# Side-chain replacements in a minibinder against a cupin protein

Target, a cupin domain-containing protein from Chloroflexota: MTLRIIRADEGETVRRTGQPIFEGEVHGHALTGNDSQHIGASLVHFSPGGRTRMHRHTSEQFLFVVSGIGQVGDHDGASTISTGDAVVLPPNTDHWHGAGDTHSPMTHLTVMRTDSETTVL

Starting minibinder, 94 residues: MKKEEIAIEFVEVLLKFLEKSDNGYSIFKKTYIIQLELLKDYIKKNSENLSDEGLQTMADFLYTVYKDYMGEDAEKILSKEDFDVIAEFFKKFN

Predicted starting complex, target first:
């Protein structure tokens, strides 16, 4: 297997609005696709008001804010995150993330194991 | 002009610059274009319910895009009317 360069202009940004895990306007862009056995990575673009519902993954989830002002939260409250911030979400931990009520868009990279299972609450 | 209206016009100026500038393709430029389109749609759909605090957060984001990307080619790409929009935006939000 040779290394695979996934170019910045490859692939499509796809509207994901209306999927069970999302509220508001959300778009996604898969980065790894079928080229990775163990790492799933994608960009997620949240319109203002867009966010995930409360959910959990069986794996760790890593977020990196590419641009914008958003939020990550749990049952106890929310924290603001912005360009350059990173979030580590432990396995099986209820959380949500997105632009939320910041009135700013927010785009983050998300990285998880490809065998991760998601439960939406 | 209302704050939400000048914000939409400023988004359109930023999009015009980013789409016409000759500085090549990058993921950050692509991300800003997507985010600006999403923000414009949001303002249009929610104009009656935007608080001054929410508008200021939008303005802070727009200022970041402006600062990161508006460059020397602006006078080549943008009209006098576009520069008037930029001036009005900063007057309303700064």
């Amino acid at each position: 297997m040779t290394l695979r360069i996934i170019r910045a202009d490859e692939g499509e940004t796809v509207r994901r609005t209306g999927q069970p895990i999302f509220e508001g306007e959300v778009h996604g862009h898969a980065l790894t696709g079928n080229d990775s056995q163990h790492i799933g990575a994608s960009l997620v673009h949240f319109s203002p008001g867009g966010r995930t519902r409360m959910h959990r993954h069986t794996s760790e989830q890593f977020l990196f804010v590419v641009s914008g002002i958003g939020q990550v939260g749990d049952h106890d409250g929310a924290s603001t995150i912005s360009t350059g911030d990173a979030v580590v979400l432990p396995p099986n931990t209820d959380h949500w993330h997105g632009a939320g009520d910041t009135h700013s868009p927010m785009t983050h990279l998300t990285v998880m194991r490809t065998d991760s299972e998601t439960t939406v609450l | 002009m209302k704050k939400e209206e000048i914000a939409i016009e400023f988004v359109e100026v930023l999009l015009k610059f980013l789409e016409k500038s000759d500085n090549g393709y990058s993921i950050f430029k692509k991300t800003y274009i997507i985010q600006l389109e999403l923000l414009k749609d949001y303002i249009k759909k929610n104009s009656e319910n935007l608080s001054d605090e929410g508008l200021q957060t939008m303005a802070d984001f727009l200022y970041t895009v402006y600062k990161d990307y508006m460059g020397e080619d602006a006078e080549k790409i943008l009209s006098k009317e576009d520069f008037d929009v930029i001036a009005e935006f900063f007057k309303k939000f700064n």

The site comprised target strands, including L43, H45, V66, S67 and T107, and loops, including A8 to T13, S47, P48 and T102 to P105. The binder met it with helices 2 and 3.

All structures were computed, and each verdict on binding came from calculation rather than measurement. Every mutant was compared with the parent sequence, the best design up to that point.

## Q35→I

Replacing Q35 in helix 2 with isoleucine was predicted to impair binding. The glutamine had hydrogen-bonded to target T107 and to both the side chain and backbone of S67. Isoleucine lacks a polar group and only packed against target P105 and M106. A new bond from binder Y32 to target S67 apparently could not compensate, and binder Y42 also lost its bond to target H103.

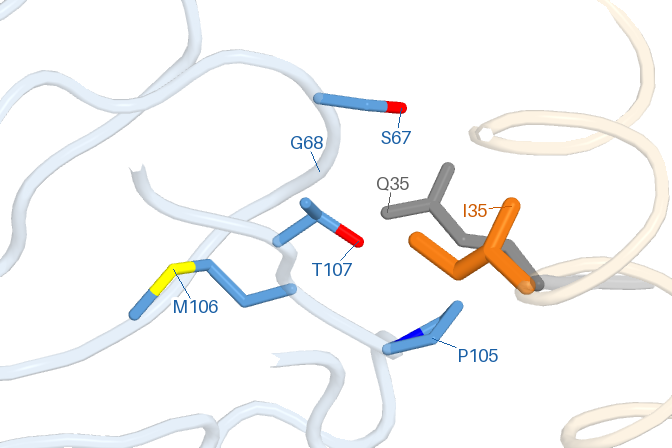
Q35→I near target S67, P105 and T107, with the old side chain gray, the new one orange and target residues blue. Each close-up shows one of several predicted models, with close polar atoms joined by dashes; only those that persist from model to model count as bonds in the text.

## F61→L

Leucine at position 61, in helix 3, left predicted binding about the same. Phenylalanine had rested against target G68 and P105, whereas leucine reached only P105. An aromatic ring therefore seemed dispensable, although the parent sequence was kept.

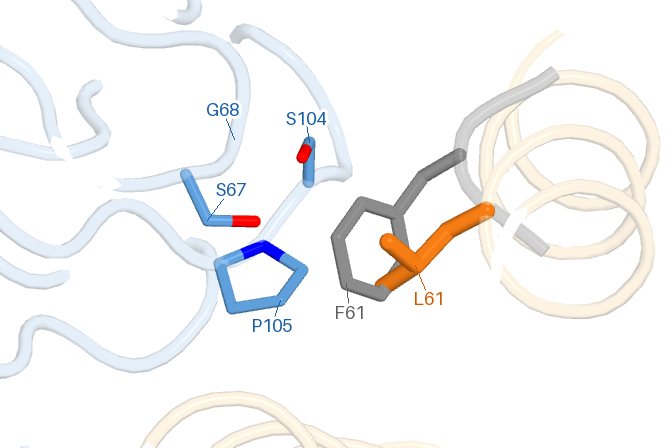
F61→L beside target G68 and P105.

## L39→H

A large predicted loss followed the replacement of L39 in helix 2 with histidine. Both residues packed against target P105, so the contacts did not explain it. A polar ring may have been poorly accommodated where a nonpolar side chain had been.

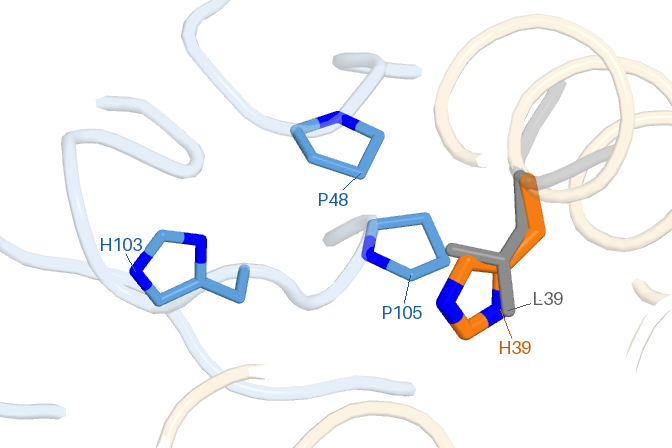
L39→H with target P48, H103 and P105.

## Q35→A

The mutant with alanine at position 35 was inferior by the score. Its methyl group touched target P105 but could form no hydrogen bonds to S67 or T107. A small and a large nonpolar residue had now both fared worse, suggesting that the glutamine amide mattered.

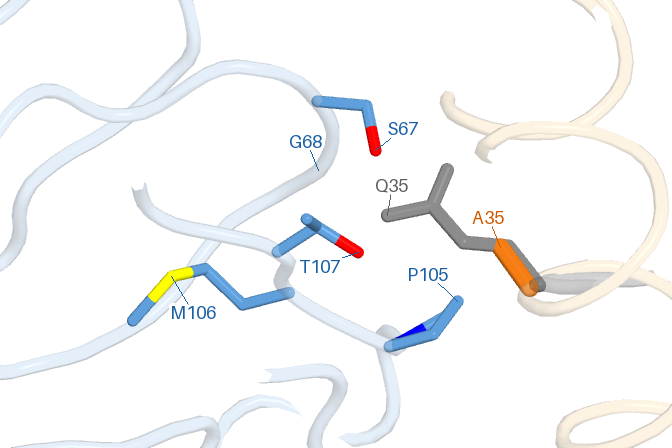
Q35→A facing target S67, P105 and T107.

## I27→Q

Glutamine in place of I27 in helix 2 made no appreciable difference to predicted binding. It preserved the contact with target L43 and added one with A8. The position evidently tolerated a polar side chain, but isoleucine was retained.

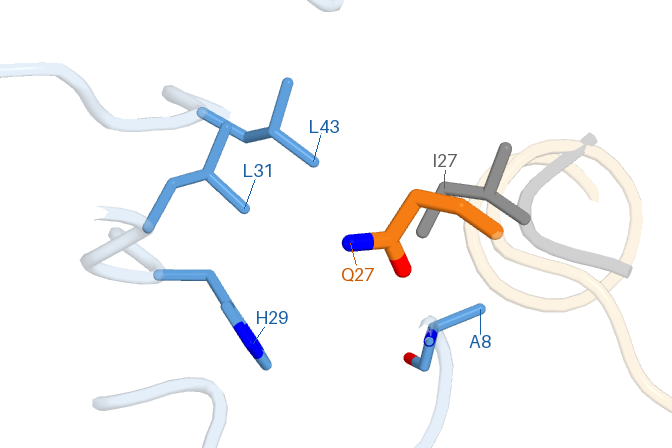
I27→Q near target A8 and L43.

## G54→A

Alanine at position 54, in helix 3, was predicted to improve binding. Glycine had only grazed target H103, while the added methyl group packed against it. Alanine also favors helices more than glycine does, which may have helped. Elsewhere, binder L38 gained contact with target H45, and binder L39 lost target P105. This mutant became the parent sequence.

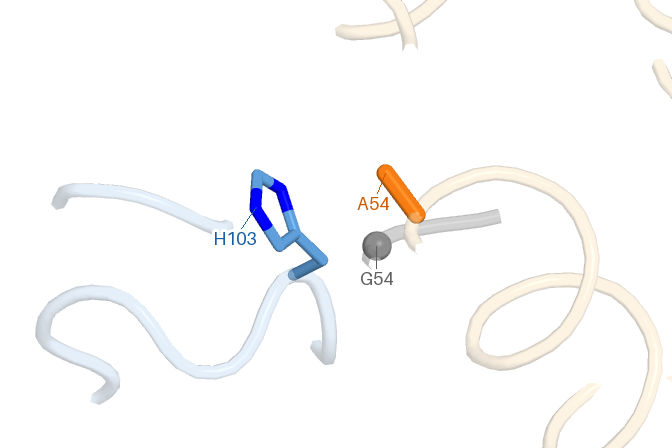
G54→A next to target H103.

## F61→M

The methionine mutant at position 61 was predicted to bind more weakly. Phenylalanine had packed against target P105, but methionine merely brushed S104 and P105, and binder L38 lost contact with target H45. The flexible chain perhaps settled less well on the proline than phenylalanine or leucine had.

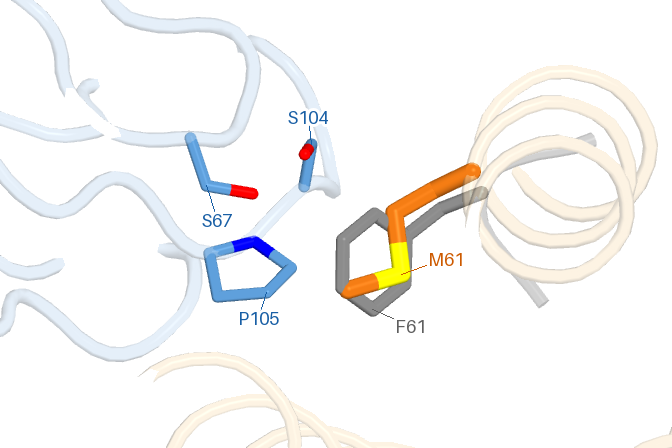
F61→M beside target S104 and P105.

## T31→L

Leucine in place of T31 in helix 2 was far inferior by the score. Like threonine, it packed against target T107, and it also reached V66, while binder Y25 lost contact with target D9. The larger side chain may have crowded the helix against the target's strands. An added contact was no guarantee of a better fit.

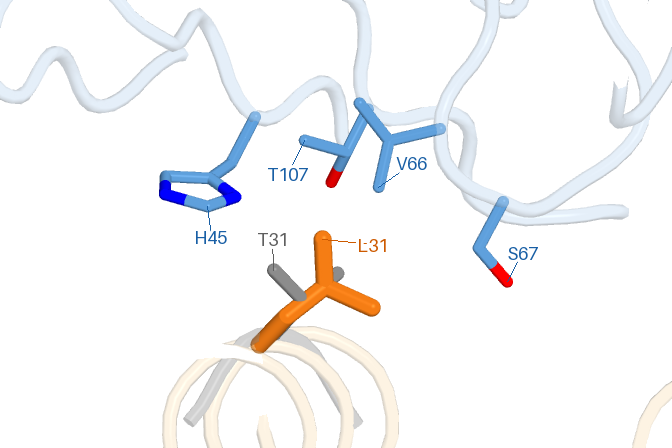
T31→L facing target V66 and T107.

## F61→W

With tryptophan at position 61, predicted binding was essentially unchanged. The larger ring packed against target P105, as phenylalanine had, and found no further partner. Phenylalanine stayed.

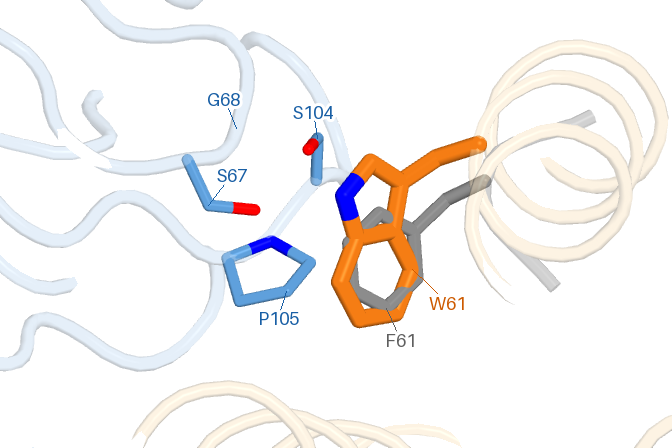
F61→W against target P105.

## I34→V

Shortening I34 in helix 2 to valine gave a predicted gain. Isoleucine had touched target T13 and H45, and valine kept only H45. The contacts alone did not account for the result, though a smaller nonpolar side chain may have fitted more comfortably. V34 joined A54 in the parent sequence.

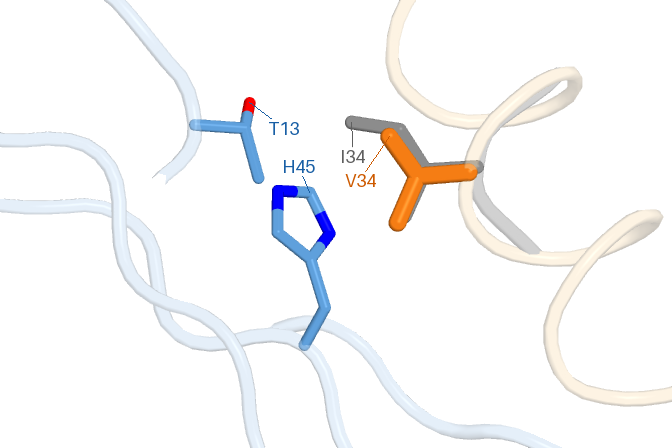
I34→V with target T13 and H45.

## Y42→I

The replacement of Y42 in helix 2 with isoleucine was predicted to impair binding severely. Tyrosine had lain against target P48, whereas isoleucine touched S47 instead. Binder L38 lost target H45 and S47, and binder M58 shifted from target H103 to P48. Aromatic rings pack well on proline, and removing this one seemed to unsettle the surrounding interface.

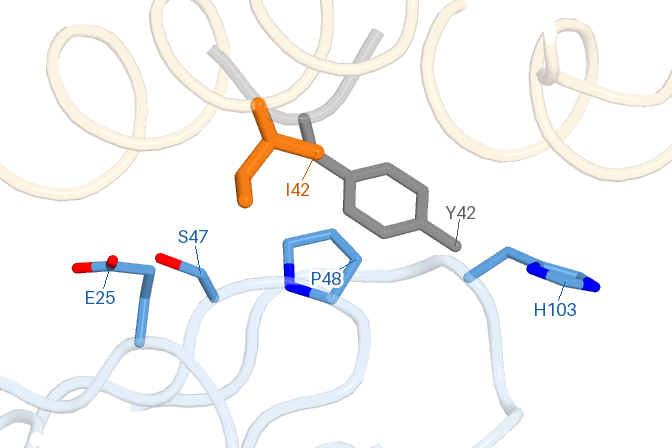
Y42→I near target S47 and P48.

## V34→S

Serine at position 34 brought a predicted loss. It still touched target H45, as valine had, but offered less nonpolar surface and made no hydrogen bond to the target. Taken with I34→V, this suggested that a compact hydrophobic residue suited the position.

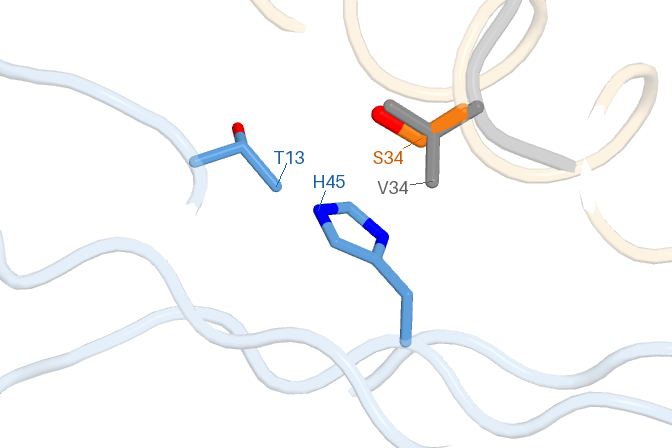
V34→S with target T13 and H45.

## F61→Y

Tyrosine at position 61 was inferior to phenylalanine by the score. Both rings packed against target P105, leaving the difference unexplained by contacts. The added hydroxyl found no bonding partner on the target and may have been costly to remove from water.

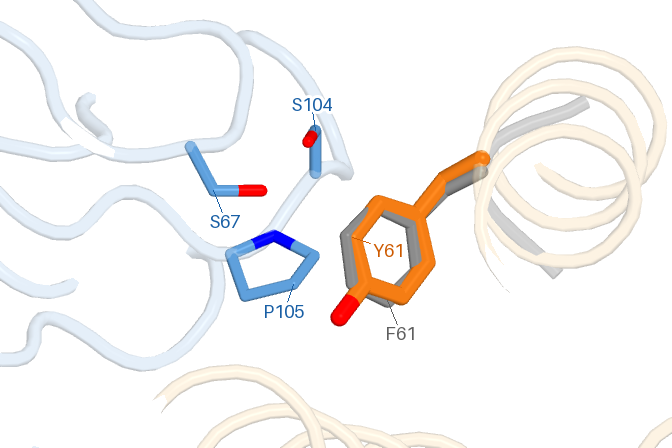
F61→Y beside target S104 and P105.

## K30→R

The mutant with arginine for K30 in helix 2 was predicted to bind more tightly. Lysine had only skimmed target A8 to G11 and H29. Arginine hydrogen-bonded to the backbone of target A8, E10 and G11, bonded to T13 and packed against H29, while binder V34 gained contact with target T13. Since both residues are positively charged, the advantage probably lay in the flat guanidinium group, which can donate bonds in several directions to a loop. R30 was carried forward.

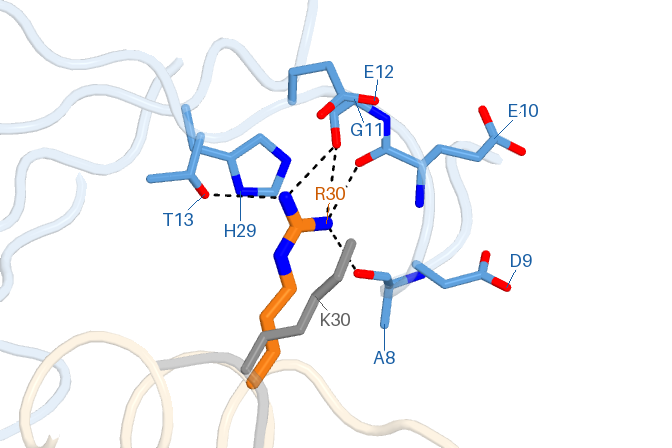
K30→R with target A8, E10, G11, T13 and H29.

## M58→A

Trimming M58 in helix 3 to alanine was roughly neutral for predicted binding. Its packing against target H103 dwindled to a slight touch, but binder E53 and T57 gained contacts with target H103 and S104, respectively, perhaps making up the difference. Methionine was retained.

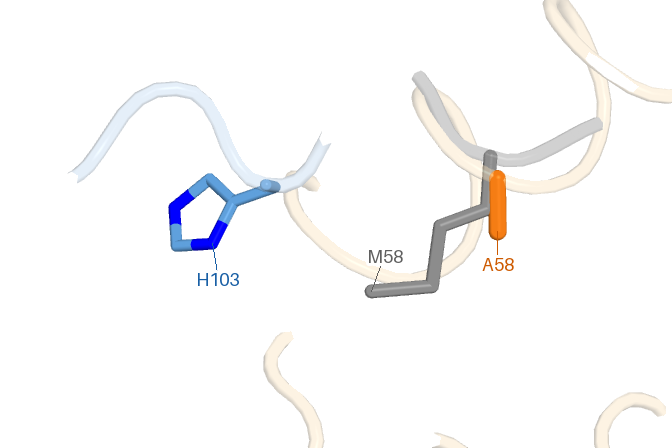
M58→A next to target H103.

## D60→N

Asparagine in place of D60 in helix 3 produced neither a predicted gain nor a loss. Neither residue made lasting contact with the target, which probably explained why removing the charge mattered little. The parent sequence stood.

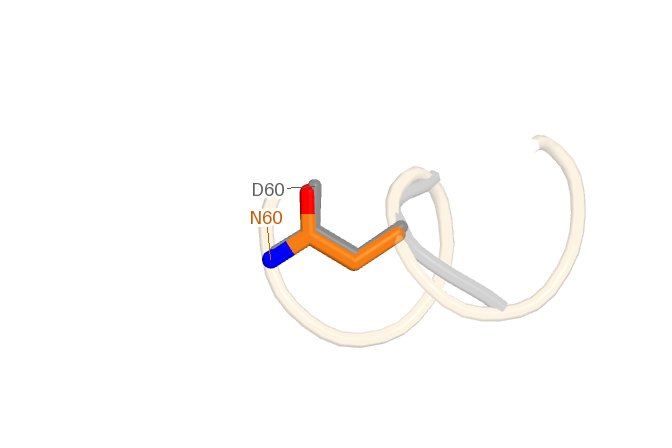
D60→N, with no target residue close enough to be drawn.

## Q35→A alongside R30, V34 and A54

In this parent sequence, alanine at position 35 was again predicted to impair binding. It kept target P105 but gave up the hydrogen bonds to S67 and T107. New packing by binder T31 on target H45 and binder F61 on target G68 apparently did not replace them, and Q35 remained.

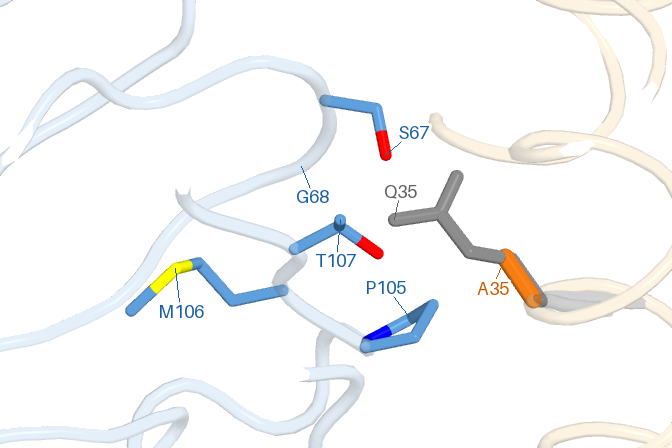
Q35→A in the later parent sequence, facing target S67, P105 and T107.

## The resulting design

The best design combined G54→A, I34→V and K30→R. It was far superior to the starting design by the score, and its interface was predicted with confidence.

Final sequence: MKKEEIAIEFVEVLLKFLEKSDNGYSIFKRTYIVQLELLKDYIKKNSENLSDEALQTMADFLYTVYKDYMGEDAEKILSKEDFDVIAEFFKKFN

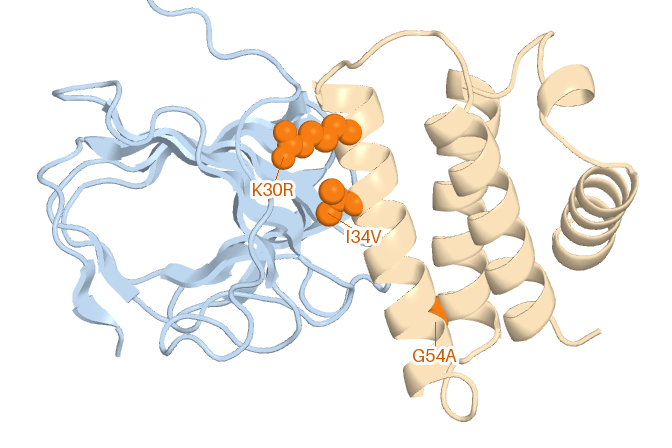
The whole final complex, with the target pale blue, the binder pale orange and side chains differing from the start as orange spheres.

## What the predictions favored at this site

The predictions favored two polar anchors on binder helix 2: arginine at 30 for the target loop from A8 to T13, and glutamine at 35 for target S67 and T107. Between them, compact side chains were preferred, with threonine at 31 against target T107 and valine at 34 against target H45. Farther along, they favored leucine at 39 and tyrosine at 42, the latter covering target P48. Binder F28 and L38 also packed at the interface but were never varied.

On helix 3, alanine at 54 suited target H103, while phenylalanine, leucine or tryptophan at 61 served about equally against target P105. Positions 27, 58 and 60 each tolerated the one replacement tried.

The choices most strongly disfavored were leucine at 31, histidine at 39 and isoleucine at 42. The predictions also argued against nonpolar residues at 35, serine at 34, and methionine or tyrosine at 61.